Substitution trials on a minibinder against RPN8/RPN11

The target was the proteasome lid subunit RPN8/RPN11 from Paraliobacillus ryukyuensis.

Target sequence: MKNNTITLTEQLYQQLCNHAKNCLPNEACGLISGNGNFVKSVFHLPNTSSSINRFYIKEQHVAKALHQISEKNEEVLAIYHTHPSSQATPSTSDLVNHPTSDVKMMILSLKQQPYPIQCYQVNHLSYTPISIVIKEGGISLCHNVES

Starting binder sequence: MTVEEFVSRAREIRREFREVMKNDASDEQKEKLLKEIEEFREKVLEVGNPKMIFLVSLIYKEIVVFVEYNEPPPIGLFDNDDDLDEIFRAYLSN

Predicted complex (target, then binder):
């Protein structure tokens, strides 16, 4: 089976968890970038949805993140968001709104500790899991994109 | 397809989308816009460049969700900012 793994550092995982907790009761969201199947950067983007059950990222923040990703010679690997009180599985809305099968969906659940993180290959309204490998070491940069 | 061809075509489609959003666009104008983005996306898929596919897919999703539901999707790239062309060039040139 090809491309069934995505790797991120323990440091980036902890940064995702900390940012997600700081966004409660709202969802956290953003972009995951790197090369191949290795995550190198996480871009935490402002969620401006008025609902605790949704996320919405203003287009200017996506554009700014893409510029920063290009400066690092990386590519978007996944779009991430969090589920503050539910499992780390895609809802029907998550699947309908996911833009392409070429970019993964990553979900962090805050329902219970330790906070599960899951990654999915999304194809229209179906999904299959991608194994996440969390490694120690390496230098990884986490970027907040705000206007 | 070259990076400049992609950027130019994406700009044309974003301009048309802007007009549809700002005006009481007819069903014919909306159908034309959907056809143009569908055709552009098909060409990009044939090229197979993952970065181009991601960008056109964001634009495609924005247009489809707007035409069908009059709402933005959770993540999109439409804006009125001329800087988006330069961002696309930079992202695609790596």
């Amino acid at each position: 089976m090809k491309n069934n793994t995505i790797t991120l550092t323990e440091q980036l995982y902890q940064q995702l968890c900390n940012h997600a907790k700081n966004c409660l009761p709202n969802e956290a969201c953003g972009l995951i970038s790197g090369n191949g199947n290795f995550v190198k950067s996480v871009f935490h983007l402002p969620n401006t949805s008025s609902s605790i059950n949704r996320f919405y990222i203003k287009e200017q923040h996506v554009a700014k993140a893409l510029h920063q990703i290009s400066e690092k010679n990386e590519e978007v690997l996944a779009i991430y968001h969090t589920h503050p009180s539910s499992q780390a599985t895609p809802s029907t809305s998550d699947l309908v709104n996911h833009p392409t099968s070429d970019v993964k969906m990553m979900i962090l659940s805050l329902k219970q500790q330790p906070y599960p993180i899951q990654c999915y290959q999304v194809n229209h309204l179906s999904y299959t899991p991608i194994s996440i490998v969390i490694k120690e070491g390496g230098i990884s940069l986490c970027h907040n994109v705000e206007s | 397809m070259t990076v400049e061809e992609f950027v130019s075509r994406a700009r044309e489609i974003r301009r048309e989308f802007r007009e549809v959003m700002k005006n009481d666009a007819s069903d014919e104008q909306k159908e034309k816009l959907l056809k143009e983005i569908e055709e552009f996306r098909e060409k990009v898929l044939e090229v197979g460049n993952p970065k181009m596919i991601f960008l056109v897919s964001l634009i495609y999703k924005e247009i489809v969700v707007f035409v069908e539901y009059n709402e933005p999707p959770p993540i999109g790239l439409f804006d009125n900012d001329d800087d988006l062309d330069e961002i696309f060039r930079a992202y695609l040139s790596n």

All structures and binding effects here were predicted rather than measured, so experiments might show otherwise.

Trial 1. E46A+P74N+I75L was made in the starting binder. In its loop, Pro74 lay against target Phe55 and Asn97 and shared a backbone hydrogen bond with Ile57, while Ile75 met target Val62 and Ile79. Glu46, in helix 2, had no steady contact. The combination was expected to reduce affinity sharply. Asn74 added a hydrogen bond to target Arg54, and Leu75 also reached target Ile57, so the contacts did not explain the loss.

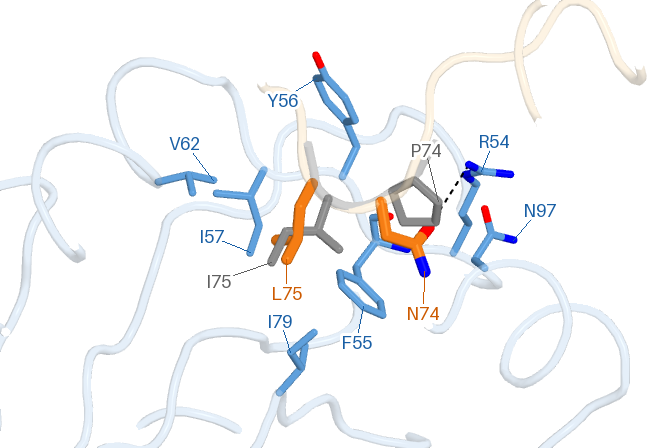
P74N+I75L near target Arg54, Phe55, Ile57, Val62 and Asn97, with old side chains gray, new ones orange and target residues blue. Dashes in these pictures mark polar contacts in a single prediction; only those that persist from model to model count as bonds in the text.

Trial 2. S57G+P74S+G76Q changed the same proline, along with Ser57 of helix 3, which rested on target Pro99 and Thr100, and loop residue Gly76, which grazed target Glu59 and Val62. This set was expected to enhance affinity and became the parent. Ser74 kept the proline's contacts and added hydrogen bonds to target Asn97 and the Phe55 backbone. Gln76 paired backbones with target Ile57 and touched Lys58. Gly57 only brushed target Pro99, but binder Lys61 settled against target Val96, His98 and Pro99. Firmer anchoring of the loop may have helped, though no substitution was tested alone.

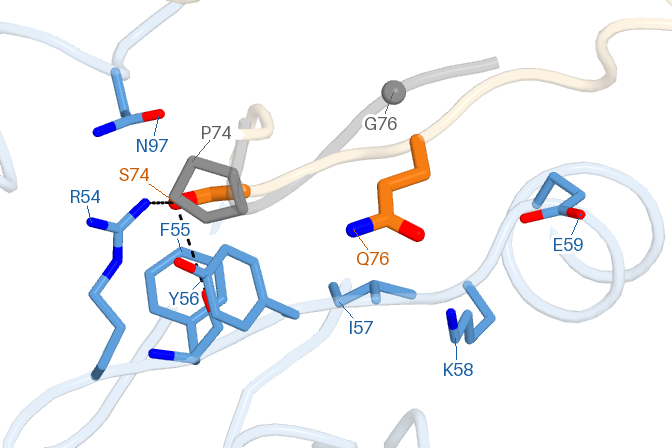
P74S+G76Q with target Phe55, Ile57, Lys58 and Asn97.

Trial 3. I53V+V65M+P73L replaced Ile53 in helix 3, which lay against target Asp102, and residues with only faint contacts: Val65 near target Val96 and Asn97, and Pro73 near target Tyr56 and Asn97. Reduced affinity was expected. Val53 still met target Asp102, and Met65 and Leu73 reached target Val96 and Asn97 respectively, but binder Lys61 lost its packing along target Val96 to His98. The larger side chains may have crowded the lysine.

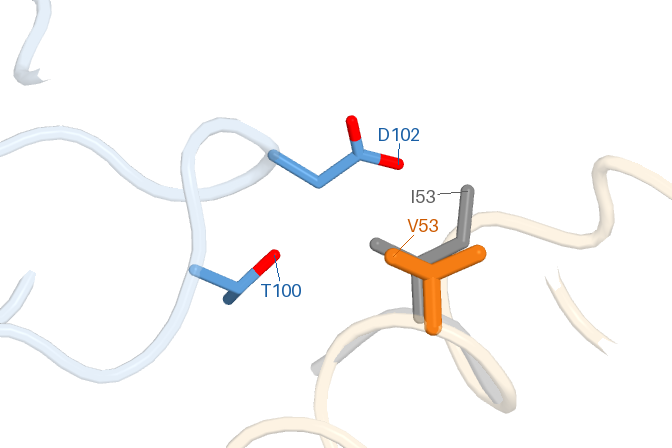
I53V beside target Thr100 and Asp102.

Trial 4. F54I+G57L+V65Q fell entirely within helix 3. Phe54 sat against target Val76, Ile79 and Val103, Gly57 skimmed target Pro99, and Val65 skimmed target Val96 and Asn97. The substitutions were expected to reduce affinity greatly. The variant could not be placed reliably on the target, leaving its contacts unknown. Removing an aromatic ring from a hydrophobic patch and adding bulk at binder position 57 were both plausible causes.

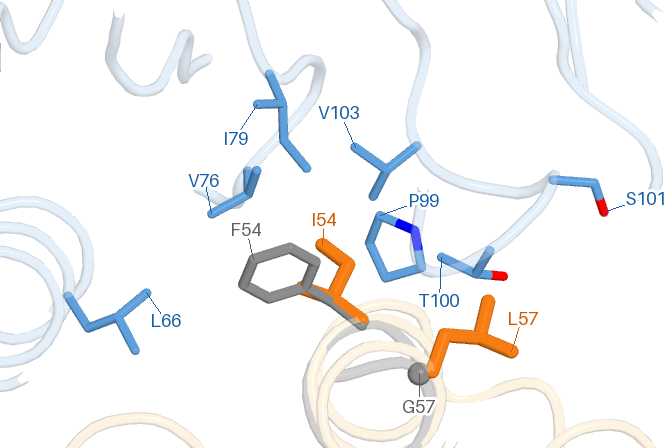
F54I+G57L laid onto the parent's pose, near target Val76, Ile79, Pro99 and Val103.

Trial 5. K51R+S93A involved Lys51 of helix 3, which touched target Glu75 and hydrogen-bonded to the Glu74 backbone, and Ser93, near the binder's C terminus with no lasting contact. The pair was expected to enhance affinity and was carried forward as the parent. Arg51 retained the lysine's contacts, formed a salt bridge with target Glu75, and both touched and hydrogen-bonded to target Ser70, although helix 4 lost some contacts. Arginine's broad guanidinium group can serve several acceptors at once, a likely explanation, but S93A could also have contributed.

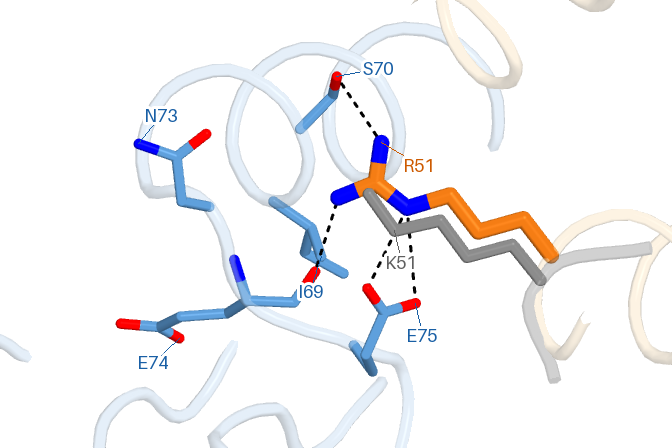
K51R with target Ser70, Glu74 and Glu75.

Trial 6. K61A+F66Y altered helix 3, where Lys61 hydrogen-bonded to the backbone of target Val96 and lay along Val96 to Pro99. Binder Phe66 had no steady partner on the target. Affinity was expected to fall. Ala61 only grazed that stretch, and Tyr66 made no lasting contact. Binder Val65 gained packing on target Val96 and Asn97, while some loop contacts disappeared. Alanine has neither lysine's reach nor its amine, which probably mattered.

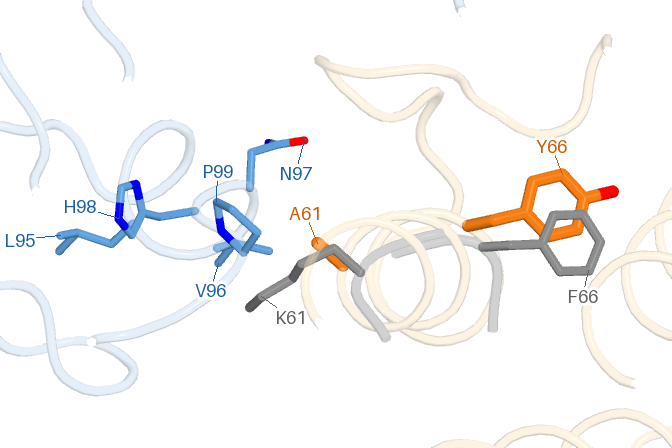
K61A+F66Y with target Leu95 through Pro99.

Trial 7. V7I+V65M+A90G changed Val7 in helix 1, which had no steady contact, Val65, which brushed target Val96 and Asn97, and Ala90 in helix 4, which brushed target Ser70. Affinity was expected to stay about the same, and the parent was kept. Met65 packed against target Val96 and Asn97, while binder Lys61 lost target His98, perhaps an even trade. This suggested that V65M alone did not account for trial 3.

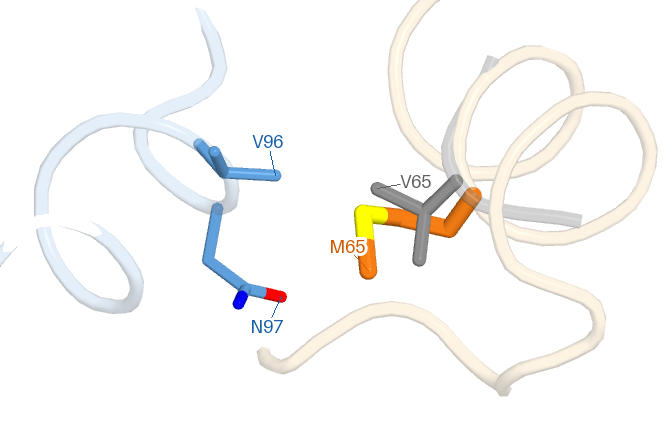
V65M beside target Val96 and Asn97.

Trial 8. R41K+I59V replaced Arg41 in helix 2 and Ile59 in helix 3, neither in steady contact with the target. A large reduction in affinity was expected. No dependable bound arrangement emerged, so contacts offered no explanation. Even these conservative substitutions may have disturbed how the binder's helices supported one another.

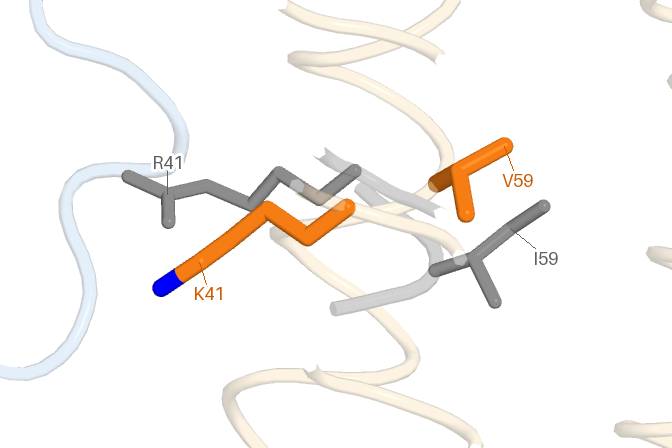
R41K+I59V laid onto the parent's pose, with no target residue close enough to draw.

Trial 9. F54Y+I75R+Y91H changed Phe54, then against target Leu66, Val76 and Val103; Ile75, against target Val62 and Ile79; and Tyr91 of helix 4, against target Leu66 and Ser70. Together they were expected to reduce affinity severely, and the binder's placement was uncertain. Each substitution brought more polarity to a largely hydrophobic surface. Burying the charge of Arg75 could have been especially costly, though its effect was not isolated.

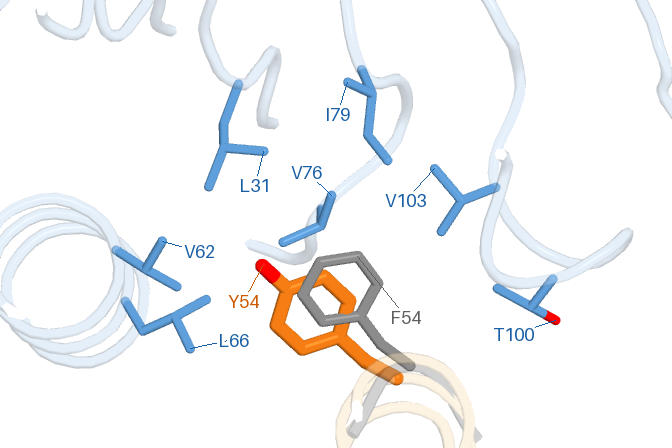
F54Y laid onto the parent's pose, near target Leu66, Val76, Ile79 and Val103.

Trial 10. I53T+E71L+L77Y replaced Ile53, next to target Asp102, and loop residues Glu71, salt-bridged to target Arg54, and Leu77, lightly touching target Glu59. The variant was expected to have much lower affinity. Thr53 merely skimmed target Thr100 and Asp102, Leu71 had no steady contact, and Tyr77 remained marginal. Binder Ile75 also lost target Ile79. The missing charge pair and thinner packing probably both contributed.

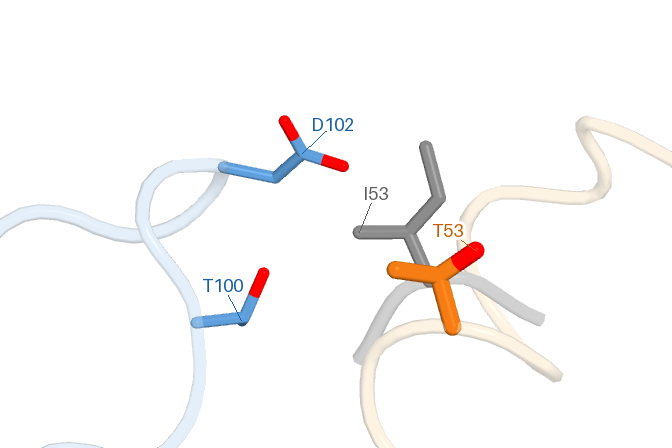
I53T beside target Thr100 and Asp102.

Trial 11. K61P+P73A+A90N changed Lys61, which ran along target Val96 to Pro99, together with Pro73, which grazed target Tyr56 and Asn97, and Ala90, which grazed target Ser70. This was expected to reduce affinity greatly. The complex was too uncertain for contacts to be read. Proline lacks a backbone amide hydrogen, so it may have distorted helix 3 besides removing the lysine's interactions.

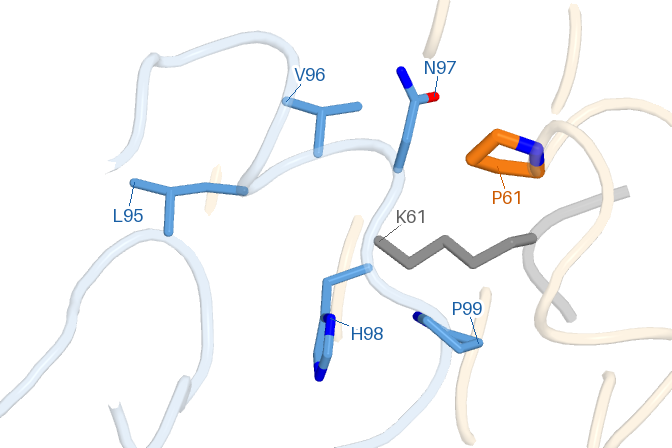
K61P with target Leu95 through Pro99.

Trial 12. P50N+F78Y replaced Pro50 of helix 3, in slight contact with target Glu75 and Asp102, and loop residue Phe78, which rested on target Glu59, Gln60 and Ala63. The pair was expected to reduce affinity. Asn50 only brushed target Asp102, and Tyr78 held no steady contact. The added hydroxyl may have fitted poorly against the target helix, although losing the proline could also have mattered.

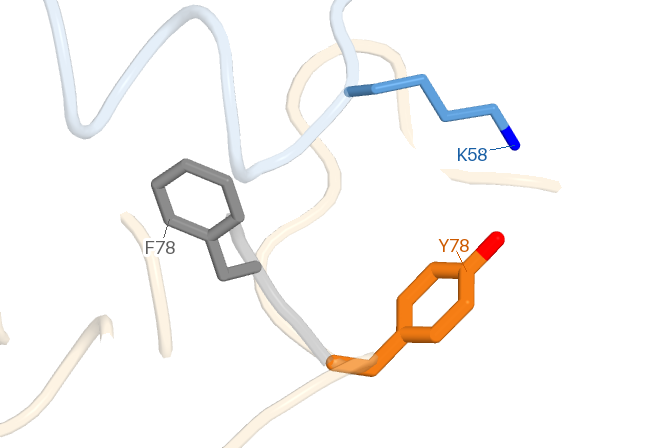
F78Y near target Lys58, with the parent laid onto the variant's pose.

Trial 13. L55A+Y69L+Y91L shortened Leu55, which skimmed target Leu66; Tyr69 of helix 3, which leaned on target Val96; and Tyr91, which met target Leu66 and Ser70. A steep drop in affinity was expected. Ala55 lost contact, Leu69 scarcely reached target Val96, and Leu91 kept only target Leu66. The salt bridge from binder Glu71 to target Arg54 also disappeared. The smaller side chains probably covered the hydrophobic surface less fully.

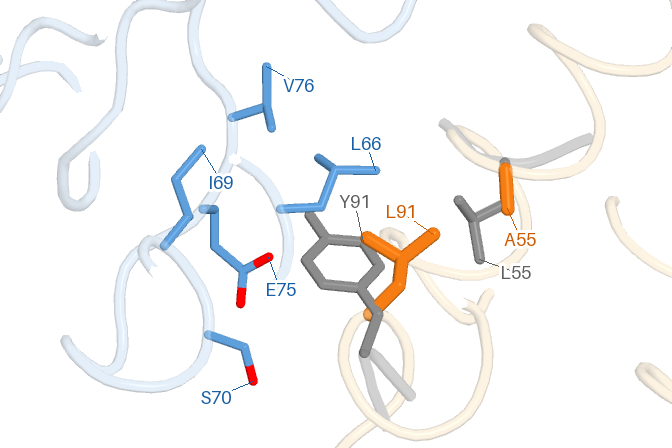
L55A+Y91L near target Leu66, Ile69, Ser70 and Val76.

Trial 14. L45K+I87L changed Leu45 in helix 2, with no lasting target contact, and Ile87 in helix 4, which touched target Ala63. Expected affinity was essentially unchanged, and neither substitution was kept. Leu87 reached target Leu66 as well as Ala63, while Lys45 stayed uninvolved. Either branched hydrophobic residue appeared to suit binder position 87.

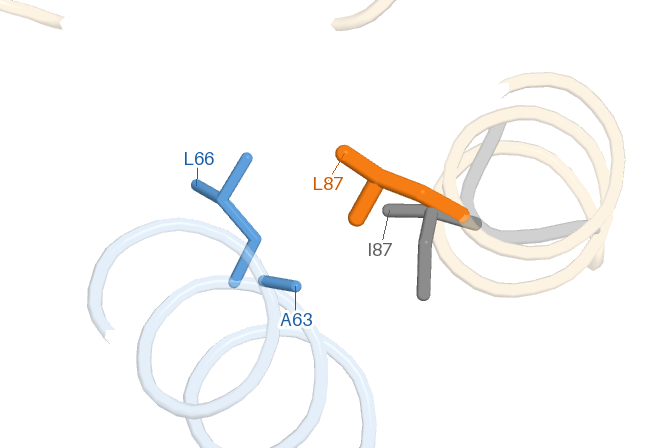
I87L beside target Ala63 and Leu66.

Trial 15. Q76I+F78Y+Y91H replaced Gln76, which paired backbones with target Ile57 and touched Ile57 and Lys58; Phe78, on target Glu59, Gln60 and Ala63; and Tyr91, on target Leu66 and Ser70. The set was expected to reduce affinity sharply. Ile76 touched target Tyr56 and paired backbones with Ile57 and Glu59, and His91 hydrogen-bonded to target Ser70 and the Leu66 backbone. However, Tyr78 only grazed target Glu59, Ile75 lost target Val62, and Ser74 lost a hydrogen bond to target Asn97. The new bonds apparently could not offset those losses.

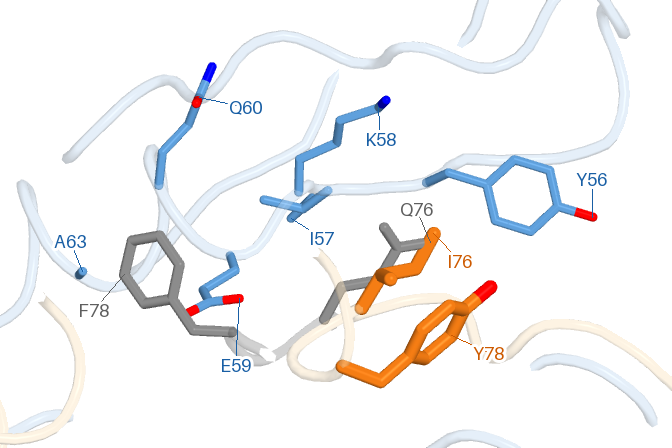
Q76I+F78Y with target Tyr56 through Gln60 and Ala63.

Trial 16. I53R+L77H changed Ile53, against target Asp102, and Leu77, just within reach of target Glu59. Affinity was expected to decline greatly. Arg53 formed a salt bridge with target Asp102, and His77 stayed peripheral. Meanwhile, binder Arg51 lost its packing on target Ser70 and Glu75, and binder Glu62 came near the like-charged target Glu59. The new charge pair may have come at the cost of the surrounding fit.

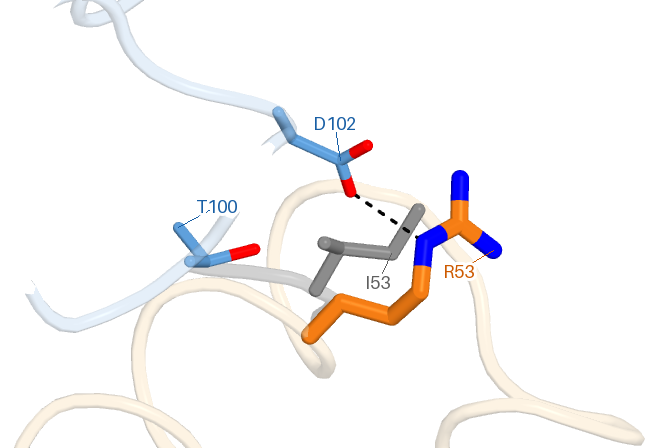
I53R beside target Thr100 and Asp102.

The best design overall came from trial 5 and carried K51R+S57G+P74S+G76Q+S93A. Together these substitutions were expected to enhance affinity greatly over the start, and the interface was predicted with confidence.

Final binder sequence: MTVEEFVSRAREIRREFREVMKNDASDEQKEKLLKEIEEFREKVLEVGNPRMIFLVGLIYKEIVVFVEYNEPPSIQLFDNDDDLDEIFRAYLAN

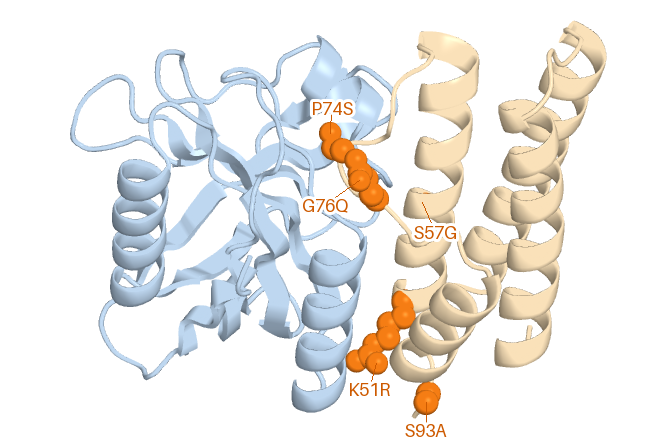
The final complex, with the target pale blue, the binder pale orange and side chains that differ from the start as orange spheres.

Against this target, the predictions favored a binder loop that paired its backbone with target Ile57. In that loop, small polar Ser74 bonded to target Phe55 and Asn97, Gln76 lay along target Lys58, and acidic Glu71 met target Arg54. In helix 3 they favored long basic side chains, with Arg51 at target Ser70 and Glu75 and Lys61 along target Val96 to Pro99, while glycine was accepted at binder position 57. Hydrophobic coverage came from binder Phe54, Ile75, Phe78, Tyr91 and Ile87 or Leu87, over target Val62, Ala63, Leu66, Val76, Ile79 and Val103, and from binder Tyr69 on target Val96.

The predictions disfavored variants that shrank those aromatic residues, made the hydrophobic contacts more polar, or replaced binder Ile53, Lys61 or Glu71. Extra hydrogen bonds or salt bridges did not ensure better predicted affinity, and conservative substitutions outside the interface were not always harmless. Because every trial combined substitutions, these preferences at single positions remained inferences.